An aspartate on a helix, with a lysine and a tyrosine close by, is the most distinctive residue of this site on a rhodanese-related sulfurtransferase from Endozoicomonas. The binder is a 114-residue nanobody, numbered sequentially rather than by an antibody scheme. All structures and changes in binding are computed, and none has been checked by experiment.

Target: MSASKLHYFFALFLTVLCNHLFAGELDQAKAYDKHYPEIKYQDLRKSIDAGEVFIIDVNSEQTYKQGHLPTAVSMVDEKKLEERMPFNKDYPIVVYCGGPQCTAWYKGADFAAARGYNSIRHYKGGLKDWKAQGERLSTTAN

Starting binder: QVQLVETGGGLVQPGGSLRLSCTASGFTLSGFMTTWYRQAPGKQRELVAVISGNGSTTNYTDSVRGRFTISRDNTKNMVYLQMNSLKPEDTAVYYCNVPWLESWGQGTQVTVSS

Modelled complex:
């Protein structure tokens, strides 16, 4: 078996393995990403500055207390979160968690959707991107 | 207690149809993205169909596209899977699920046999 055939076989094996690992997770993640559009840092920052967004942090209580996006309300106490959410069901909602690999935001997005909110977006970059942009985190109990 | 309950399975001949139903106990299913999975004997559970909370977005695995239809009636707190043109390879236990929920129901058996 020539060296070129061995390289092709190895590359083909890795491609098949990677495809298996992505297929199930990618399909579910694709459905969430399609239904709940991403908001990028620049638009999120603009919305925060304008006071025109309600932000849900779906991280653990410990992570929230150590630092969260400005104005973000924790999902840990769902009753308190629901009491703080805007009366206007068309008000923009943004959900986030730790970073691009985190899927905890699924629950936060569905939580808002189940309560009739119509404008729900995901800040996929989460805490990781916020810090990478040079932003400070808040420790204010909201 | 939060639980999903599947009904509507049965024995059907190839080419036949069944309608599966999914409802929730302990919470309201309306507004939650809901999926149908199936598991055939000796195989891994596989995604069949997905529907968004308001029903505006659907998707299907390729082997059922055009034959199966996922739908919901949020006034009845129900999600459905209409299965047409059934084939023996559709034989499985069918489960509904909310992707972030860590709990599975008992499922409903679909058997397609001549």
């Amino acid at each position: 078996m020539s060296a070129s055939k061995l390289h092709y076989f190895f590359a083909l094996f890795l491609t098949v393995l990677c495809n298996h690992l992505f297929a199930g997770e990618l399909d579910q993640a694709k459905a969430y990403d399609k239904h709940y559009p991403e908001i990028k840092y620049q638009d999120l920052r603009k919305s925060i500055d304008a006071g025109e967004v309600f932000i849900i942090d779906v991280n653990s209580e410990q992570t929230y207390k150590q630092g969260h996006l400005p104005t973000a309300v924790s999902m840990v106490d769902e009753k308190k979160l629901e009491e703080r959410m805007p009366f206007n069901k068309d008000y923009p909602i943004v959900v986030y968690c730790g970073g691009p690999q985190c899927t905890a935001w699924y629950k936060g997005a569905d939580f808002a959707a189940a309560r009739g909110y119509n404008s729900i977006r995901h800040y996929k970059g989460g805490l990781k991107d916020w810090k990478a942009q040079g932003e400070r985190l808040s420790t204010t109990a909201n | 207690q939060v639980q999903l309950v599947e009904t509507g399975g049965g024995l059907v001949q190839p080419g036949g149809s069944l309608r599966l139903s999914c409802t929730a106990s302990g919470f309201t299913l309306s507004g939650f993205m809901t999926t149908w999975y199936r598991q055939a004997p000796g195989k891994q559970r596989e995604l069949v169909a997905v529907i968004s909370g308001n029903g505006s977005t659907t998707n299907y695995t390729d082997s059922v596209r055009g034959r199966f239809t996922i739908s919901r009636d949020n006034t009845k707190n129900m999600v459905y899977l209409q299965m047409n043109s059934l084939k023996p390879e559709d034989t499985a236990v069918y489960y509904c699920n909310v992707p972030w929920l860590e709990s599975w129901g008992q499922g409903t058996q679909v058997t397609v046999s001549s």

## Mutant 1

F32Y/S52A alters the starting binder at two places: F32 in CDR1 rests on target D110 and A114, and S52 in CDR2 on target H35. The mutant is predicted to bind more tightly and becomes the current lead. Both new side chains keep the same partners, while binder M33 loses a backbone hydrogen bond to target D110. These contacts do not explain the gain, and neither swap can be credited separately.

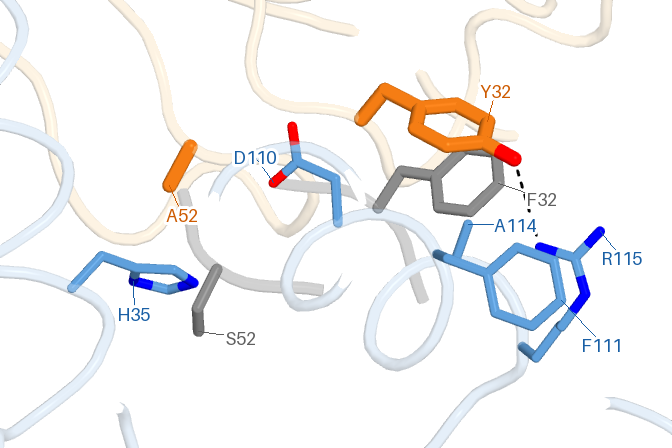
F32Y/S52A near target H35, D110 and A114, with old side chains gray, new ones orange and target residues blue. Dashes in these pictures mark polar contacts in a single prediction; some don't hold up in repeat predictions, and the text doesn't count them.

## Mutant 2

M33R replaces a CDR1 methionine lying against target A31, Y32 and H35. If it goes ahead, the current lead is expected to remain by far the better binder. No reliable pose emerges, perhaps because a charged group is costly to bury among these rings and a methyl group.

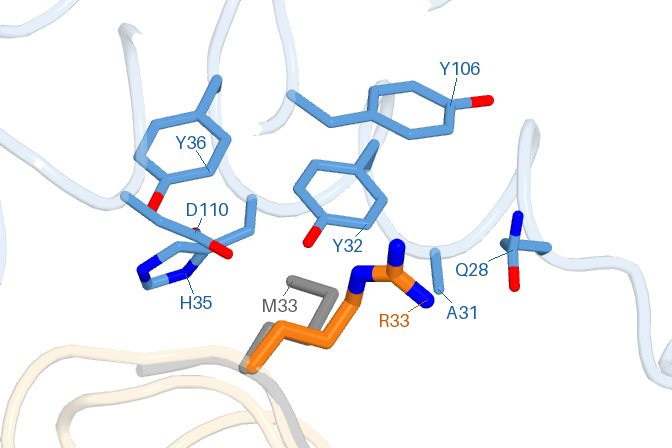
M33R overlaid on the earlier pose, near target A31, Y32 and H35.

## Mutant 3

Y32E/T57Y removes the binder's ring from target D110 and A114, along with a CDR2 threonine that touches target K34 and hydrogen-bonds to H35. Predicted affinity moves sharply downward, and the complex cannot be modelled with confidence. Glutamate may repel D110 and tyrosine may be too large to replace threonine, but the effects are not separable.

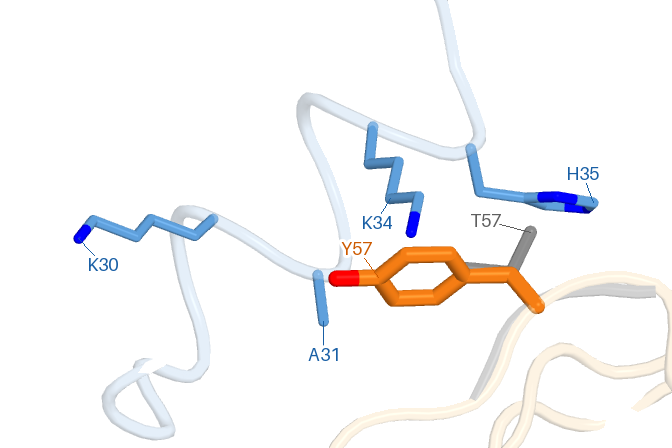
T57Y overlaid on the earlier pose, near target K34 and H35.

## Mutant 4

M33F puts a ring in place of the methionine that contacts target A31, Y32 and H35. As far as predicted binding goes, the swap is beneficial, and it joins the current lead. Phenylalanine keeps those partners and adds target Y36 and D110. A broad nonpolar face probably fills this aromatic surface more completely than a flexible chain.

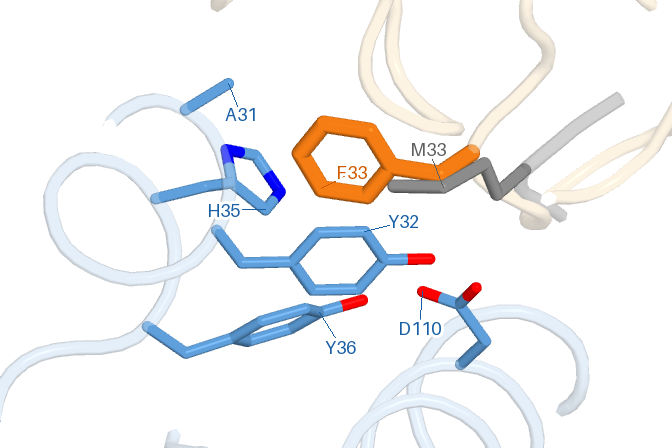
M33F among target A31, Y32, H35, Y36 and D110.

## Mutant 5

Y32D exchanges the binder tyrosine covering target D110 and A114 for a short acid. The predictions make it a clear loser for binding, by a large margin. No dependable pose is found. Lost ring packing and repulsion from D110 are plausible causes, and would also fit the earlier glutamate mutant.

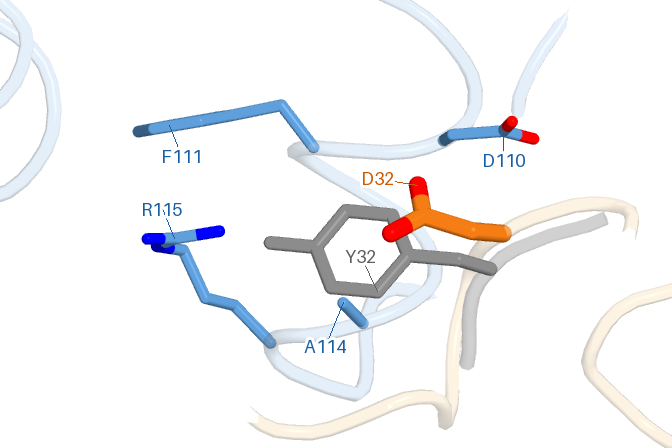
Y32D overlaid on the earlier pose, near target D110 and A114.

## Mutant 6

T35Q lengthens a CDR1 residue that hydrogen-bonds to target Q28. Taken alone, this mutant may well bind far less tightly than the current lead, according to the model. Its placement is uncertain. Glutamine can also form hydrogen bonds, but it probably reaches too far for a gap that suits threonine.

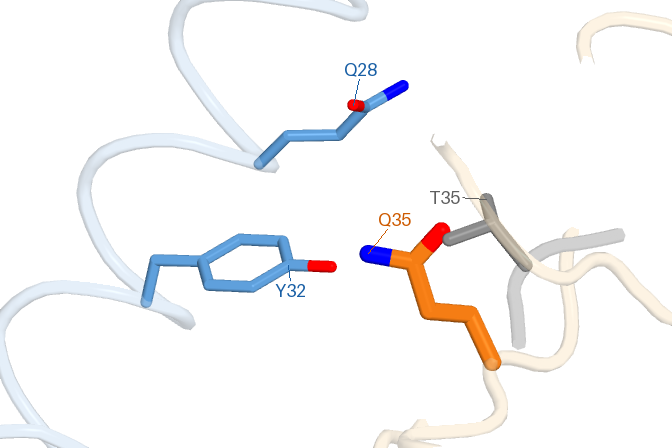
T35Q beside target Q28 and Y32.

## Mutant 7

F33H/P99Q changes the binder ring that meets target A31, Y32, H35, Y36 and D110, and a CDR3 proline set against target Q28 and Y32. With both swaps, the current lead is predicted to stay well ahead. The mutant has no trustworthy pose. Each swap adds polarity beside target Y32, and losing proline may loosen CDR3, so either could be responsible.

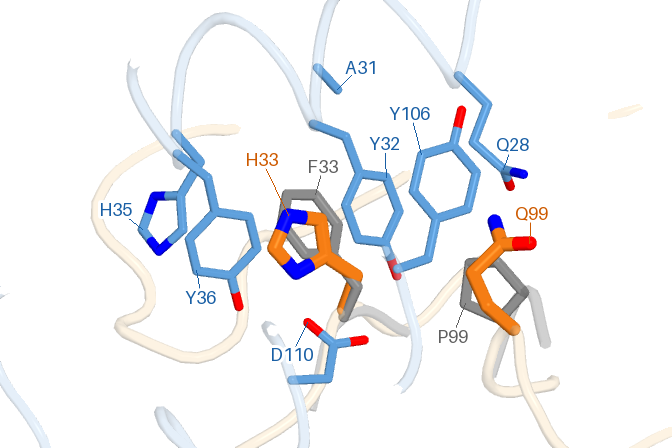
F33H/P99Q overlaid on the earlier pose, near target Q28, Y32 and H35.

## Mutant 8

F33S trims the binder phenylalanine spanning target A31, Y32, H35, Y36 and D110 to a small polar residue. Computed affinity falls steeply, and no convincing complex forms. Serine presumably leaves empty the space that methionine and phenylalanine fill with nonpolar bulk.

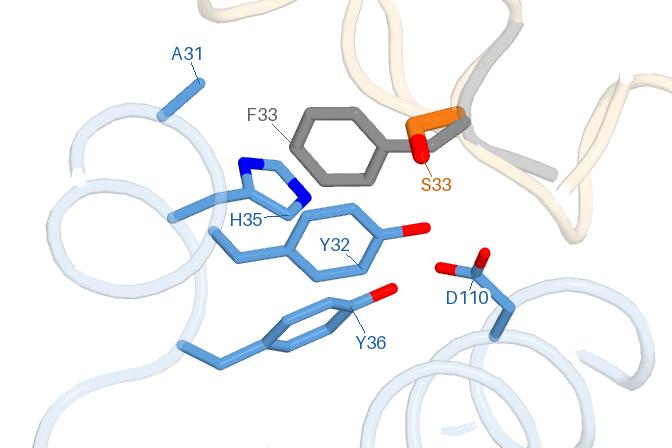
F33S overlaid on the earlier pose, near target A31, Y32, H35 and Y36.

## Mutant 9

A52L enlarges the CDR2 alanine that sits against target H35. For predicted binding, the swap is strongly detrimental. The model cannot settle on a pose. Since both serine and alanine are accommodated here, the likely problem is too little room for leucine beside the histidine ring.

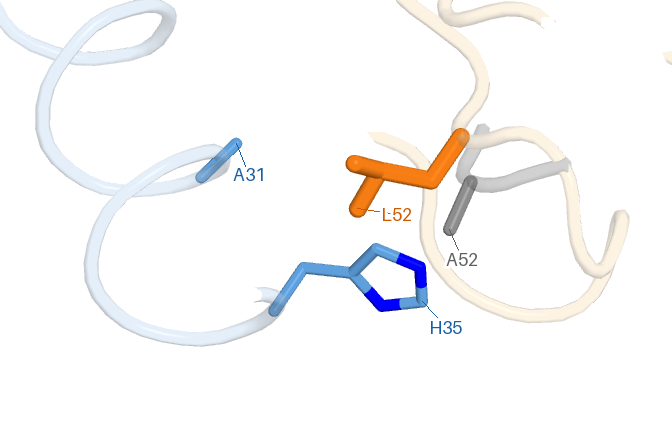
A52L beside target A31 and H35.

## Mutant 10

G31T adds a side chain to a CDR1 glycine that only grazes target D110, A113 and A114. The mutant loses heavily in predicted binding and lacks a reliable pose. So light a contact explains little, but the loop may need a backbone shape that glycine adopts most easily.

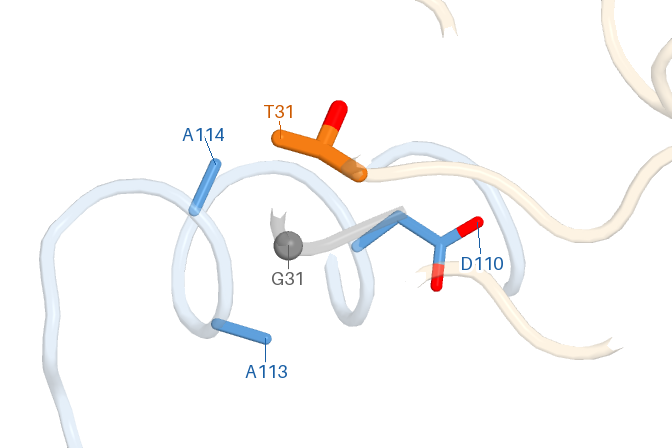
G31T near target D110, A113 and A114.

## Mutant 11

W100D replaces the CDR3 tryptophan that lies on target Y106, K107 and D110 and hydrogen-bonds to D110. Taken alone, it is expected to bind much more weakly than the current lead. No secure pose results. Although aspartate might pair with K107, it gives up a large packing surface and puts a negative charge where D110 had a hydrogen-bond donor.

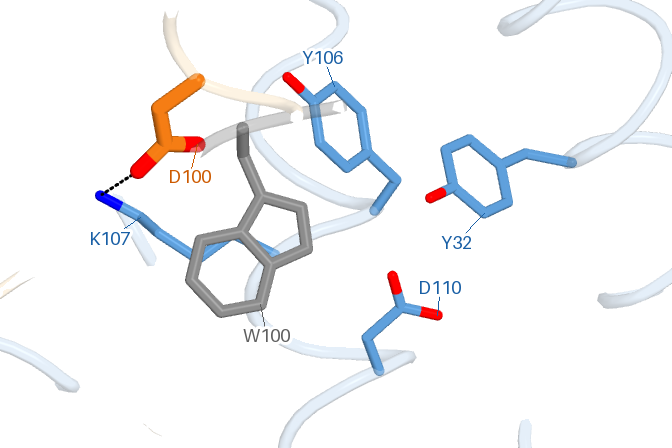
W100D near target Y106, K107 and D110.

## Mutant 12

F33Y/N59L adds a hydroxyl to the binder ring contacting target A31, Y32, H35, Y36 and D110, and replaces a CDR2 asparagine touching target L26. If both go ahead, the current lead remains much the stronger predicted binder. The mutant's pose is unresolved. A buried hydroxyl or an awkward leucine branch could be the cause, and the pair cannot distinguish them.

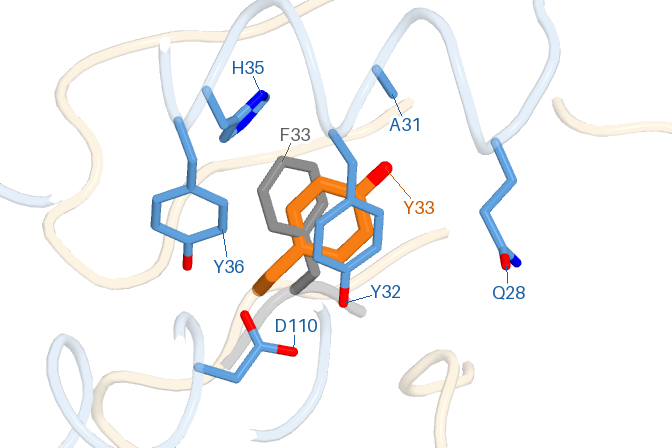
F33Y among target A31, Y32, H35 and Y36.

## Mutant 13

G31Q/N54S alters two peripheral binder residues: G31 brushes target D110, A113 and A114, and N54 in CDR2 brushes target H35. Modelled affinity drops a long way, with no credible pose. Loss of the glycine would be consistent with G31T, although N54S may contribute.

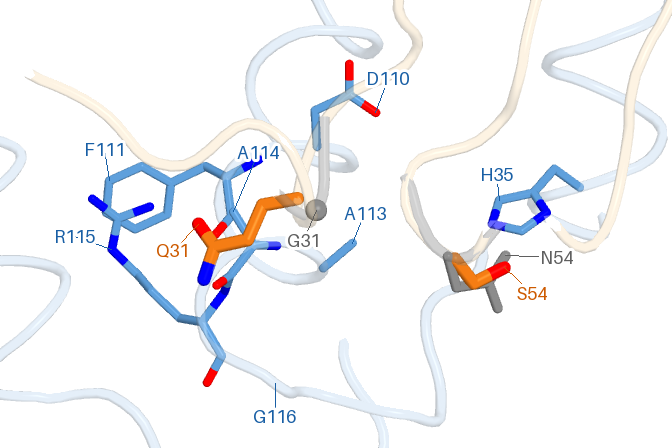
G31Q/N54S overlaid on the earlier pose, near target H35, D110, A113 and A114.

## Mutant 14

G31W installs the largest side chain where binder glycine skims target D110, A113 and A114. The swap is highly detrimental to computed binding. No pose is well supported, suggesting that any extra packing fails to offset crowding or a distorted loop.

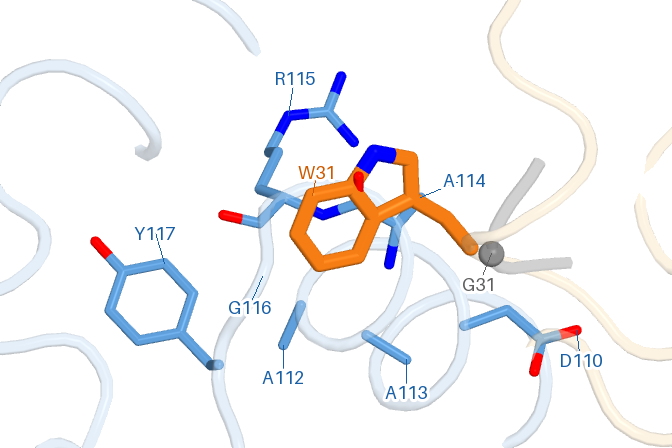
G31W overlaid on the earlier pose, near target D110, A113, A114 and R115.

## Mutant 15

G31I places a branched hydrocarbon at the same light contact with target D110, A113 and A114. In the predictions it loses by a wide margin, and the binder cannot be placed reliably. Polar and nonpolar replacements fare alike, which points to a need for glycine's flexibility or small size.

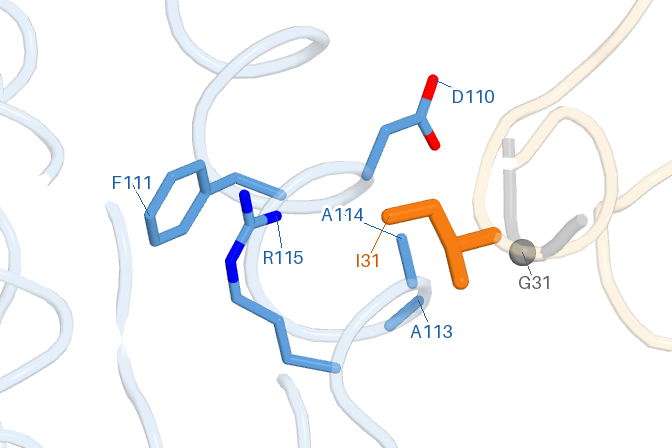
G31I overlaid on the earlier pose, near target D110, A113 and A114.

## Mutant 16

Y32F/T57K restores the binder's original ring over target D110 and A114, and replaces the threonine that touches target K34 and H35 and hydrogen-bonds to the latter. The mutant is predicted to bind far less tightly than the current lead and has no dependable pose. Because phenylalanine was accommodated in the starting design, lysine is the likelier cause, perhaps through repulsion from K34, but it is not tested alone.

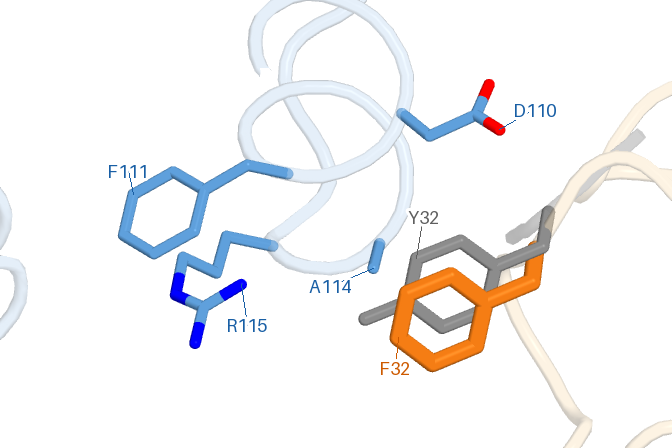
Y32F beside target D110 and A114.

## Mutant 17

N59M replaces the CDR2 asparagine that contacts target L26. With this swap the current lead is outperformed in predicted binding, and the mutant takes its place. Methionine retains L26 and also reaches target K30, A31 and K34. Its unbranched chain probably follows the nonpolar surface formed by leucine, alanine and the lysine stems, a fit that the earlier leucine need not share.

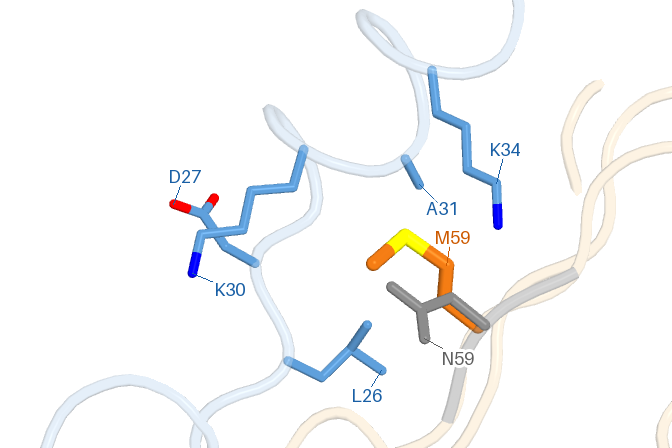
N59M among target L26, K30, A31 and K34.

## Mutant 18

G31R/W100F changes the binder glycine at the edge of target D110, A113 and A114, and the tryptophan that covers target Y106, K107 and D110 and hydrogen-bonds to D110. Predicted affinity moves far downward. Arginine lies against A114, phenylalanine keeps only K107, and binder F33 also loses contact with D110. The weakened hold on D110 is a plausible cause, but glycine loss alone is costly in other mutants, so the blame cannot be apportioned.

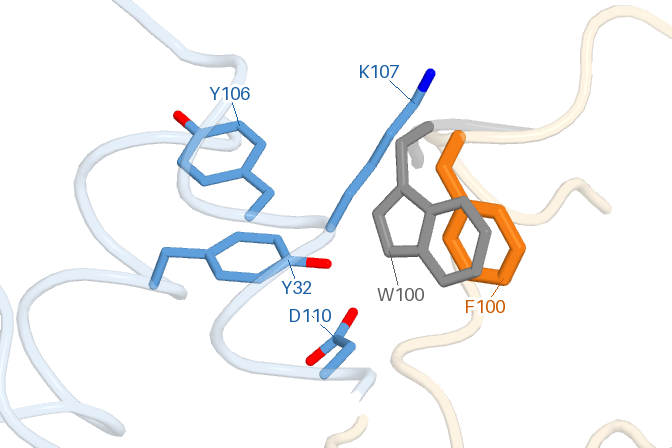
W100F near target Y106, K107 and D110.

## What the predictions favor

The best design is mutant 17, which carries F32Y/M33F/S52A/N59M. It has a confidently modelled interface and is predicted to bind far better than the starting nanobody.

Final binder: QVQLVETGGGLVQPGGSLRLSCTASGFTLSGYFTTWYRQAPGKQRELVAVIAGNGSTTMYTDSVRGRFTISRDNTKNMVYLQMNSLKPEDTAVYYCNVPWLESWGQGTQVTVSS

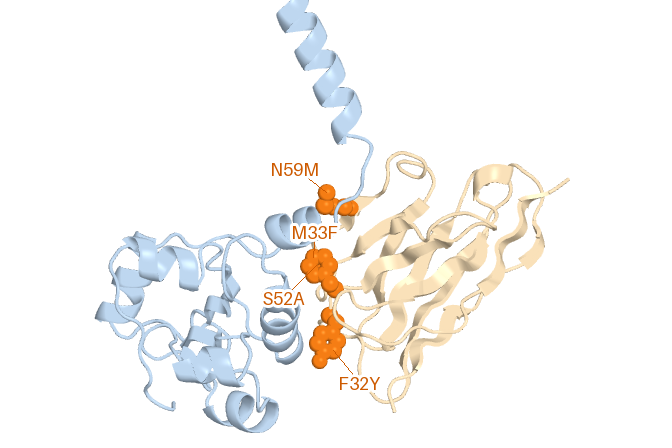
The final complex, with the target pale blue, the binder pale orange and side chains that differ from the start as orange spheres.

The predictions favor a binder that surrounds target D110 with aromatic residues. Binder Y32 covers D110 and A114, while W100 lies along target Y106 and K107 and donates a hydrogen bond to D110. Position 33 wants nonpolar bulk, with phenylalanine the best of those tried: it spans target A31, Y32, H35 and Y36, and in the final model its backbone also bonds to D110. At binder position 59, methionine suits the surface around target L26, K30, A31 and K34.

Close approaches appear to need compact binder residues: glycine at 31, alanine at 52 against target H35, and threonine at 35 for a hydrogen bond to target Q28. Binder T57, which bonds to target H35, and P99, which rests on target Q28 and Y32, seem worth keeping, though both are changed only in double mutants. The swaps to avoid are acids at binder positions 32 and 100, charged or small polar residues at 33, and added bulk at 31, 35 or 52.